Editing a minibinder against a Streptomyces decarboxylase

The target is 2-oxo-4-hydroxy-4-carboxy-5-ureidoimidazoline decarboxylase from Streptomyces, possibly a single domain of it.

Target sequence: MPLPTQRSDEQAPDTAEGVDAAPPLAGGSLPVQPAAPLPAPLPLPLGRFNASPRDETTALLQRCCRNPRWAARIADCRPYPDMEALLAALDEASYDMTPEDLSGALAAETPQLPSPLAPPSAAGHGTEPQERSADQRGTLAAHTALRAAHSAYEARFGHPFLICLDGHDPGERLGQALESVRSRLGSDPEEERVVAAEELRRLARGRLLRLVAAPR

Starting binder, the first reference: SLERLDKLQKELIGLALMNDKGKIKGKIADIVFEAVKLGYSEDQIYEYIDFIYDAIQFLREKDPKVLDISKDEFFDYYDEALEEALKFFNDN

Modelled complex:
């Protein structure tokens, strides 16, 4: 069955505002009919993950956790009979990370900032300016507080704050993140390293599940 | 610089998060001095300090172990810092 999807905005040869003798540019330079936007990448089936070249597999695994040794250990134990086996190998590789591996992987992470449930509202039409301003101000204060909490964590521990919230409903995530960062800010650095490693492992599992899937 | 002002804001909120009340007054003073140095008006500095207080109250709403400071005490520190900063920069 042919896919009917096309861009609806076919370029017309139009010299709308340029009144130069433009001419004729309209001519045969019309763009080819635009193809449909490429679909988002689908997860790689496990069978293809098992059969992929090692360098491609380690590159994919490093999108889950930026550590070459960790990625190589998982890739070199292929093939995996199912996703449970792959995730178990991920767990084992994570538990086997040296302190140096862990420090590098943590430093390479991007901050895991949960989005507030109510982002700053642009809606203010028909609302009293002071009410709209107070609502917008409250949301901005929440975002500012969240950024300050993450900044305080990074200043103390030298790496981004990591938390896996996959087990929490969206409405709980902001509160869980704030409680966690406050509690962990007070932790001994060596104890915090253990917690950060566990959160990194949990994040890596979630990332791998989004990149590799069992056949449907 | 605005960069330094932003850093000081984060530090003040971080002190409140850690319930480090002993350093709050000094950090408020640092913010007020930097804002006066940058040429902000008293109204602008007041609104900035008030905004920071709101951010601290947001954190406290989520976690009651966050610094518990009244608005009166917070703004007493602001008032003292503003008076000192205006005197310092007007005299120099």
């Amino acid at each position: 069955m042919p896919l009917p999807t096309q861009r609806s905005d076919e370029q017309a040869p139009d010299t709308a505002e340029g009144v130069d003798a433009a001419p004729p540019l309209a001519g045969g330079s019309l763009p080819v009919q635009p193809a449909a936007p490429l679909p988002a990448p689908l997860p790689l089936p496990l069978g293809r993950f098992n059969a992929s070249p090692r360098d491609e597999t380690t590159a994919l695994l490093q999108r889950c956790c930026r550590n070459p040794r960790w990625a190589a250990r998982i890739a070199d134990c292929r093939p995996y009979p199912d996703m449970e086996a792959l995730l178990a190998a991920l767990d084992e590789a994570s538990y086997d990370m040296t302190p140096e591996d862990l420090s590098g992987a943590l430093a390479a992470e991007t901050p895991q900032l949960p989005s507030p449930l109510a982002p700053p509202s642009a809606a203010g039409h028909g609302t009293e300016p002071q009410e709209r301003s107070a609502d917008q101000r409250g949301t901005l204060a929440a975002h500012t507080a969240l950024r300050a909490a993450h900044s305080a964590y990074e200043a103390r521990f030298g790496h981004p704050f990591l938390i896996c919230l996959d087990g929490h409903d969206p409405g709980e995530r902001l509160g869980q993140a704030l409680e966690s960062v406050r509690s962990r800010l007070g932790s001994d650095p060596e104890e915090e390293r253990v917690v950060a490693a566990e959160e990194l492992r949990r994040l890596a599992r979630g990332r791998l599940l989004r990149l590799v899937a069992a056949p449907r | 610089s605005l960069e330094r002002l932003d850093k000081l804001q984060k530090e003040l909120i971080g002190l409140a998060l850690m319930n480090d009340k002993g350093k709050i007054k000094g950090k408020i003073a640092d913010i007020v001095f930097e804002a006066v140095k940058l040429g902000y008006s008293e109204d602008q500095i007041y609104e900035y300090i008030d905004f920071i207080y709101d951010a601290i109250q947001f954190l406290r709403e989520k976690d009651p172990k966050v610094l518990d400071i009244s608005k009166d005490e917070f703004f007493d520190y602001y008032d003292e810092a503003l008076e000192e900063a205006l005197k310092f920069f007007n005299d120099n």

Every structure here is predicted, and every change in binding comes from a computational model rather than a measurement.

Problem: Binder Phe51, in helix 3, rests against target Arg137, Leu140, Ala141 and Thr144. What comes of changing phenylalanine 51 to glutamine?

Solution: The edit is computed to be roughly neutral, and the reference stays. Gln51 keeps only the Leu140 contact, but the binder shifts, bringing its Lys10 against target Ser151 and its Ala55 against target Thr144 and Ala145. These gains may offset the loss of the ring.

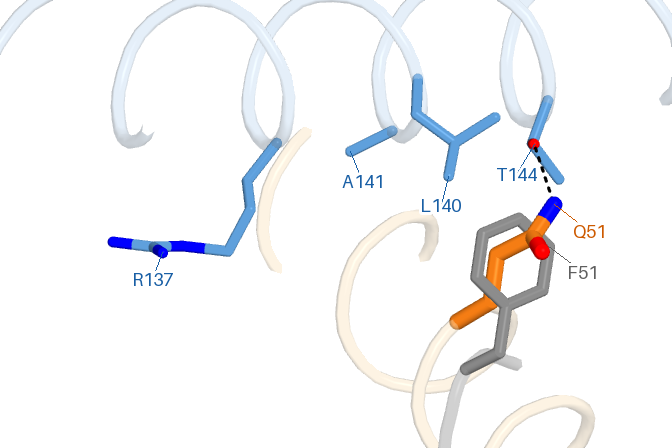
Phenylalanine 51 (gray) to glutamine (orange), with target Arg137, Leu140, Ala141 and Thr144 in blue. Each close-up shows one of several predicted models, with close polar atoms joined by dashes; a bond that most other predictions lack is treated as absent in the text.

Problem: Binder Asp50, also in helix 3, forms a salt bridge with target Arg137. How does aspartate 50 to glutamate fare?

Solution: It is computed to be unfavorable and is dropped. The mutant has no reliable predicted placement, so its contacts are unknown. The charge is unchanged, which suggests that the extra methylene puts the carboxylate at a poorer distance from the arginine.

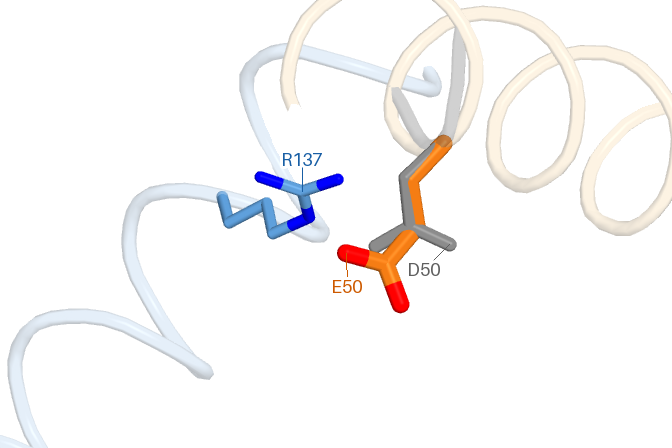
Aspartate 50 to glutamate, overlaid on the reference pose beside target Arg137.

Problem: In helix 1, binder Ile13 lies against target Ala148. What is the effect of isoleucine 13 to methionine?

Solution: This mutant is computed to be strongly unfavorable, and its position on the target is uncertain. Both side chains are hydrophobic, but branched isoleucine may fit the small alanine better than long, flexible methionine does. Ile13 stays.

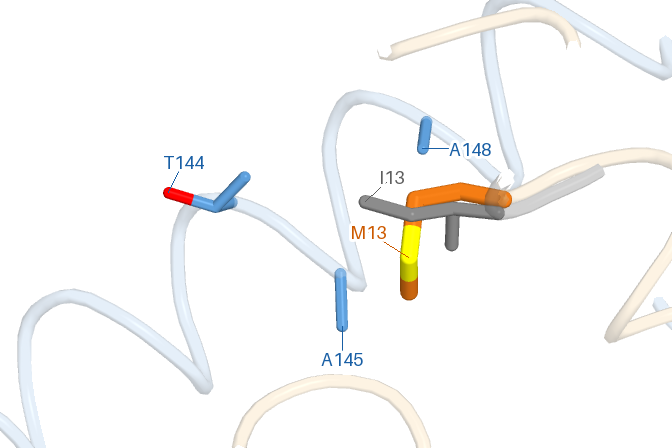
Isoleucine 13 to methionine, overlaid on the reference pose near target Thr144, Ala145 and Ala148.

Problem: One turn earlier, binder Lys10 also contacts target Ala148. What does lysine 10 to glycine do?

Solution: Computed to be very unfavorable, the edit is discarded. No dependable pose emerges. Glycine removes the hydrocarbon stem that lysine can lay against alanine and also tends to loosen helices, so either effect could be responsible.

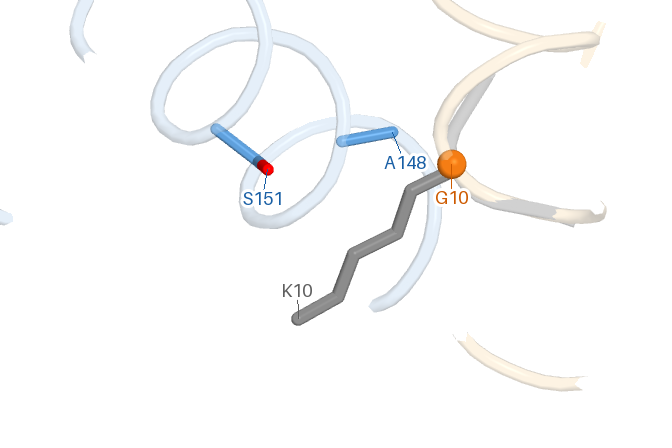
Lysine 10 to glycine, overlaid on the reference pose with target Ala148 and Ser151.

Problem: Binder Phe51 spans the target patch of Arg137, Leu140, Ala141 and Thr144. What follows from phenylalanine 51 to tyrosine?

Solution: The change is computed to be highly unfavorable, with no trustworthy pose, and Phe51 remains. Since polar glutamine is tolerated here, polarity alone is a poor explanation. More likely, a hydroxyl at the tip of a rigid ring finds no room.

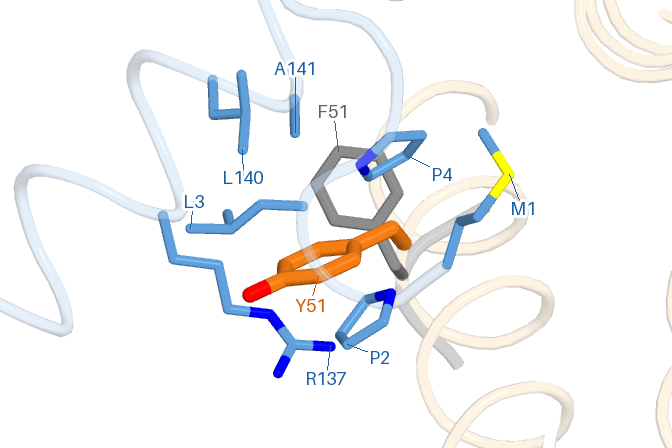
Phenylalanine 51 to tyrosine, with target Arg137, Leu140, Ala141 and Met1 through Pro4.

Problem: Binder Glu47, in helix 3, makes a salt bridge to target Arg137. What about glutamate 47 to lysine?

Solution: The charge reversal is computed to be strongly unfavorable and is not kept. The complex cannot be modelled with confidence, but a positive side chain near the arginine plausibly turns attraction into repulsion.

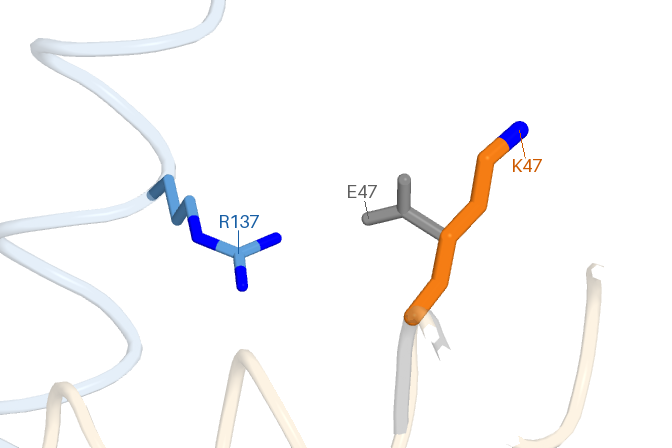
Glutamate 47 to lysine, overlaid on the reference pose next to target Arg137.

Problem: Binder Gly14, in helix 1, just grazes target Ala152. How does glycine 14 to alanine fare?

Solution: It is computed to be favorable, and this mutant becomes the reference. Ala14 still only grazes Ala152, so the contacts do not explain the gain. Alanine favors helices more than glycine does and may steady this stretch of the binder.

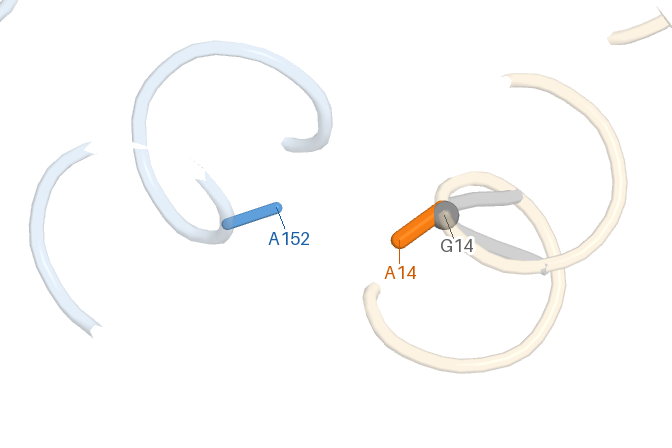
Glycine 14 to alanine near target Ala152, with the earlier binder overlaid on the mutant's pose.

Problem: Binder Lys65, in a loop, leans on target Arg182, placing like charges close together. What results from lysine 65 to tryptophan?

Solution: The edit is computed to be unfavorable, so Lys65 stays. Trp65 still lies against Arg182, while the pose shifts and binder Leu17 gains contact with target Leu185. Accommodating the bulky ring may cost more than relieving the repulsion saves.

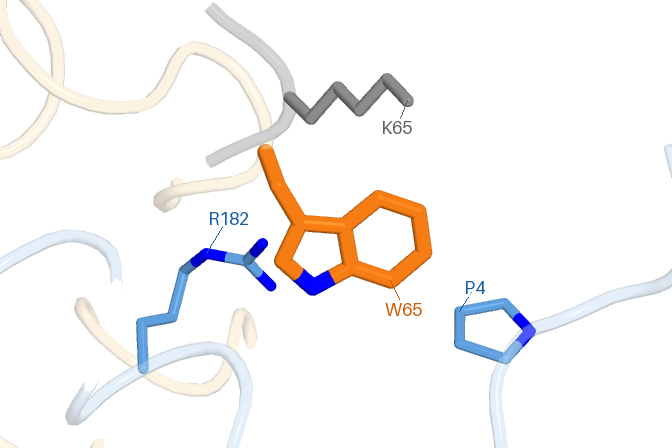
Lysine 65 to tryptophan, with target Pro4 and Arg182.

Problem: In the same loop, binder Asp63 sits against target Arg182 and forms a salt bridge with it. What does aspartate 63 to tyrosine do?

Solution: This edit is computed to be unfavorable by a wide margin and is set aside. The new contacts are uncertain. A large neutral ring cannot replace the charge pairing, which probably helps hold the loop on the target.

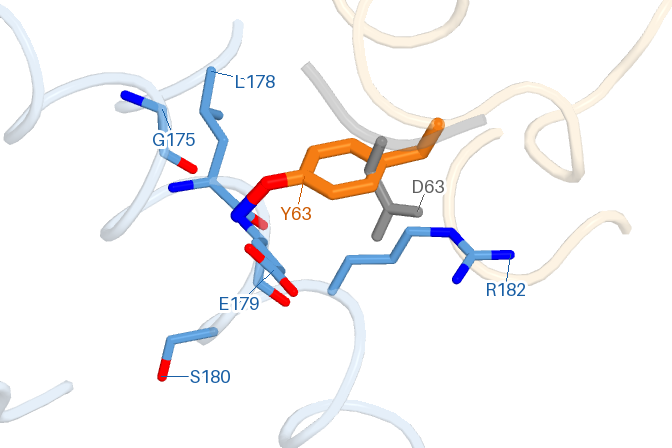
Aspartate 63 to tyrosine, with target Gly175, Leu178, Glu179, Ser180 and Arg182.

Problem: Binder Gln44, in helix 3, lightly brushes target Leu25. What is the effect of glutamine 44 to glutamate?

Solution: The mutant is computed to be favorable, so Glu44 joins Ala14 in the reference. Glu44 has no consistent target contact, the pose shifts, and binder Glu47 loses its salt bridge to target Arg137. These contacts leave the gain unexplained, though added negative charge may attract the arginine from a distance.

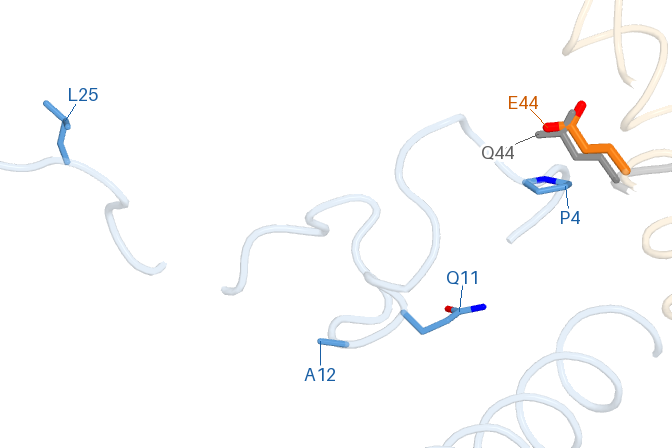
Glutamine 44 to glutamate, with target Pro4, Gln11, Ala12 and Leu25.

Problem: Binder Glu47 now makes only glancing contact with target Arg137. What comes of glutamate 47 to tyrosine?

Solution: It is computed to be very unfavorable, without a reliable pose, and Glu47 is retained. Lysine and tyrosine both remove the negative charge here, so that charge may matter even without a direct salt bridge.

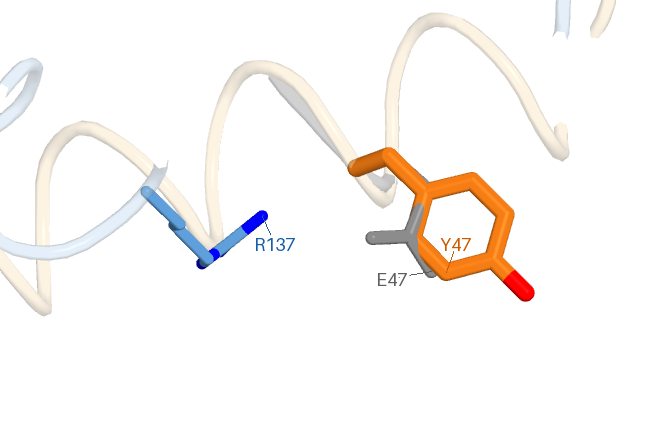
Glutamate 47 to tyrosine, overlaid on the reference pose beside target Arg137.

Problem: With Ala14 and Glu44 in the binder, its Phe51 still covers target Arg137, Leu140, Ala141 and Thr144. How does phenylalanine 51 to tyrosine fare in this setting?

Solution: Again the edit is computed to be highly unfavorable and is dropped. The binder's placement is once more uncertain, and the intervening edits apparently make no room for the hydroxyl.

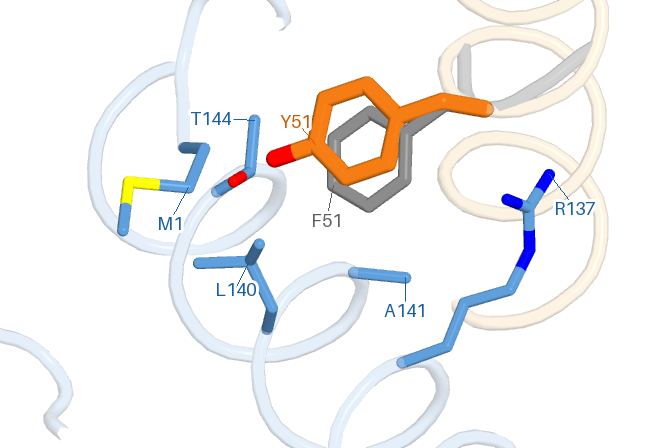
Phenylalanine 51 to tyrosine, overlaid on the reference pose with target Arg137, Leu140, Ala141 and Thr144.

Problem: Binder Ala55, in helix 3, meets target Ala141. What follows from alanine 55 to leucine?

Solution: Leucine is computed to be strongly unfavorable, leaving the reference unchanged. No convincing complex is predicted. Facing alanines let helices approach closely, and a larger side chain probably wedges them apart.

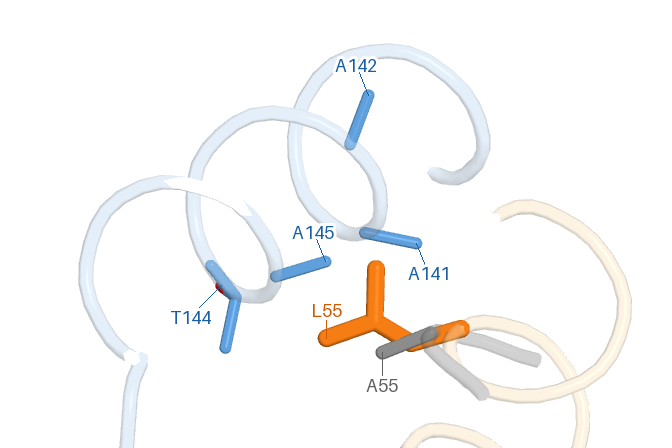
Alanine 55 to leucine, overlaid on the reference pose with target Ala141, Ala142, Thr144 and Ala145.

Problem: Binder Val66, in the loop, skims target Arg182. What about valine 66 to lysine?

Solution: Computed to be very unfavorable, this mutant is discarded, and its pose is unresolved. Another positive charge near binder Lys65 and target Arg182 may add repulsion, or the valine may be needed to shape the loop.

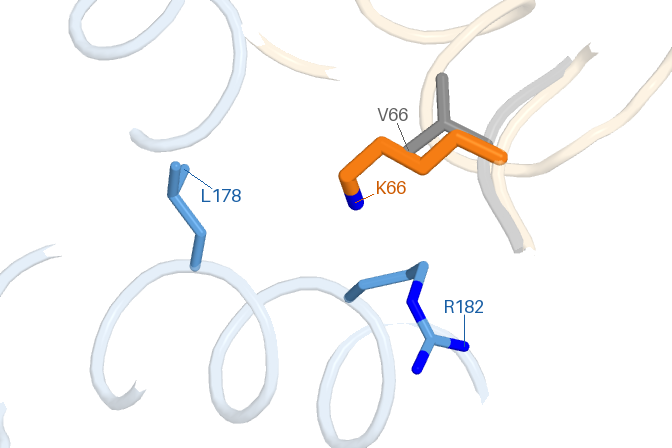
Valine 66 to lysine, overlaid on the reference pose near target Leu178 and Arg182.

Problem: Binder Lys62, at the end of helix 3, rests on target Leu178. What does lysine 62 to asparagine do?

Solution: The edit is computed to be favorable and enters the reference. Asn62 keeps the contact with Leu178, so no new partner accounts for the gain. A shorter, uncharged side chain may sit more comfortably by this leucine and the nearby target Arg182.

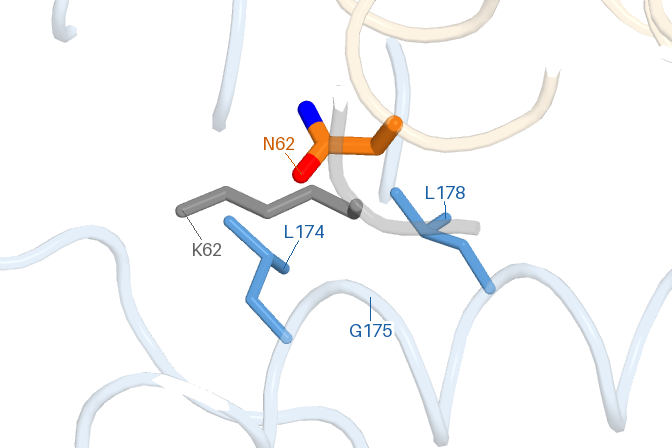
Lysine 62 to asparagine, with target Leu174, Gly175 and Leu178.

The best design combines glycine 14 to alanine, glutamine 44 to glutamate and lysine 62 to asparagine. It is computed to be far more favorable than the start, and its interface is predicted with confidence.

Final binder: SLERLDKLQKELIALALMNDKGKIKGKIADIVFEAVKLGYSEDEIYEYIDFIYDAIQFLRENDPKVLDISKDEFFDYYDEALEEALKFFNDN

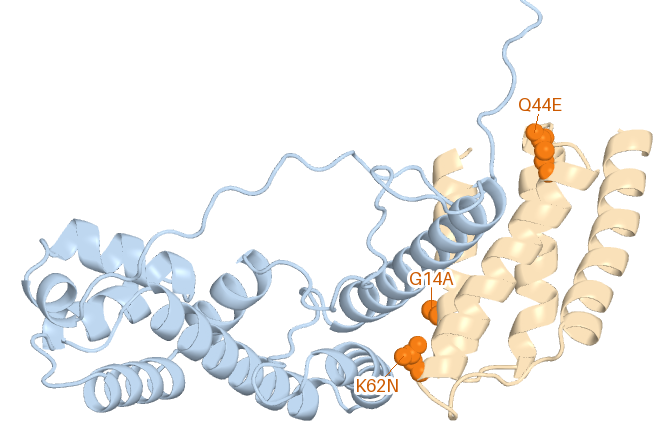
The whole final complex, with the target pale blue, the binder pale orange and its edited Ala14, Glu44 and Asn62 as orange spheres.

Against this target, the predictions favor close nonpolar packing on an alanine-rich helical surface. In binder helix 1, the stem of Lys10 and branched Ile13 cover target Ala148, while the binder's Leu17 and Met18 reach target Ala149, Arg182 and Leu185. In binder helix 3, Phe51 and small Ala55 meet target Ala141, and the binder's hydrophobic Phe58 and Leu59 span target Ala145 and Leu178. Binder positions 17, 18, 58 and 59 are untested, and glutamine is about as good as phenylalanine at 51.

Around this core, the predictions favor acidic partners for the target's arginines: binder Asp50 and untested Asp54 for Arg137, and binder Asp63 for Arg182. On the binder they also prefer glutamate at 44 and 47, helix-forming alanine at 14 and neutral asparagine at 62. They argue against glycine at 10, methionine at 13, glutamate at 50, lysine at 47 or 66, tyrosine at 47, 51 or 63, and the added bulk of leucine at 55 or tryptophan at 65.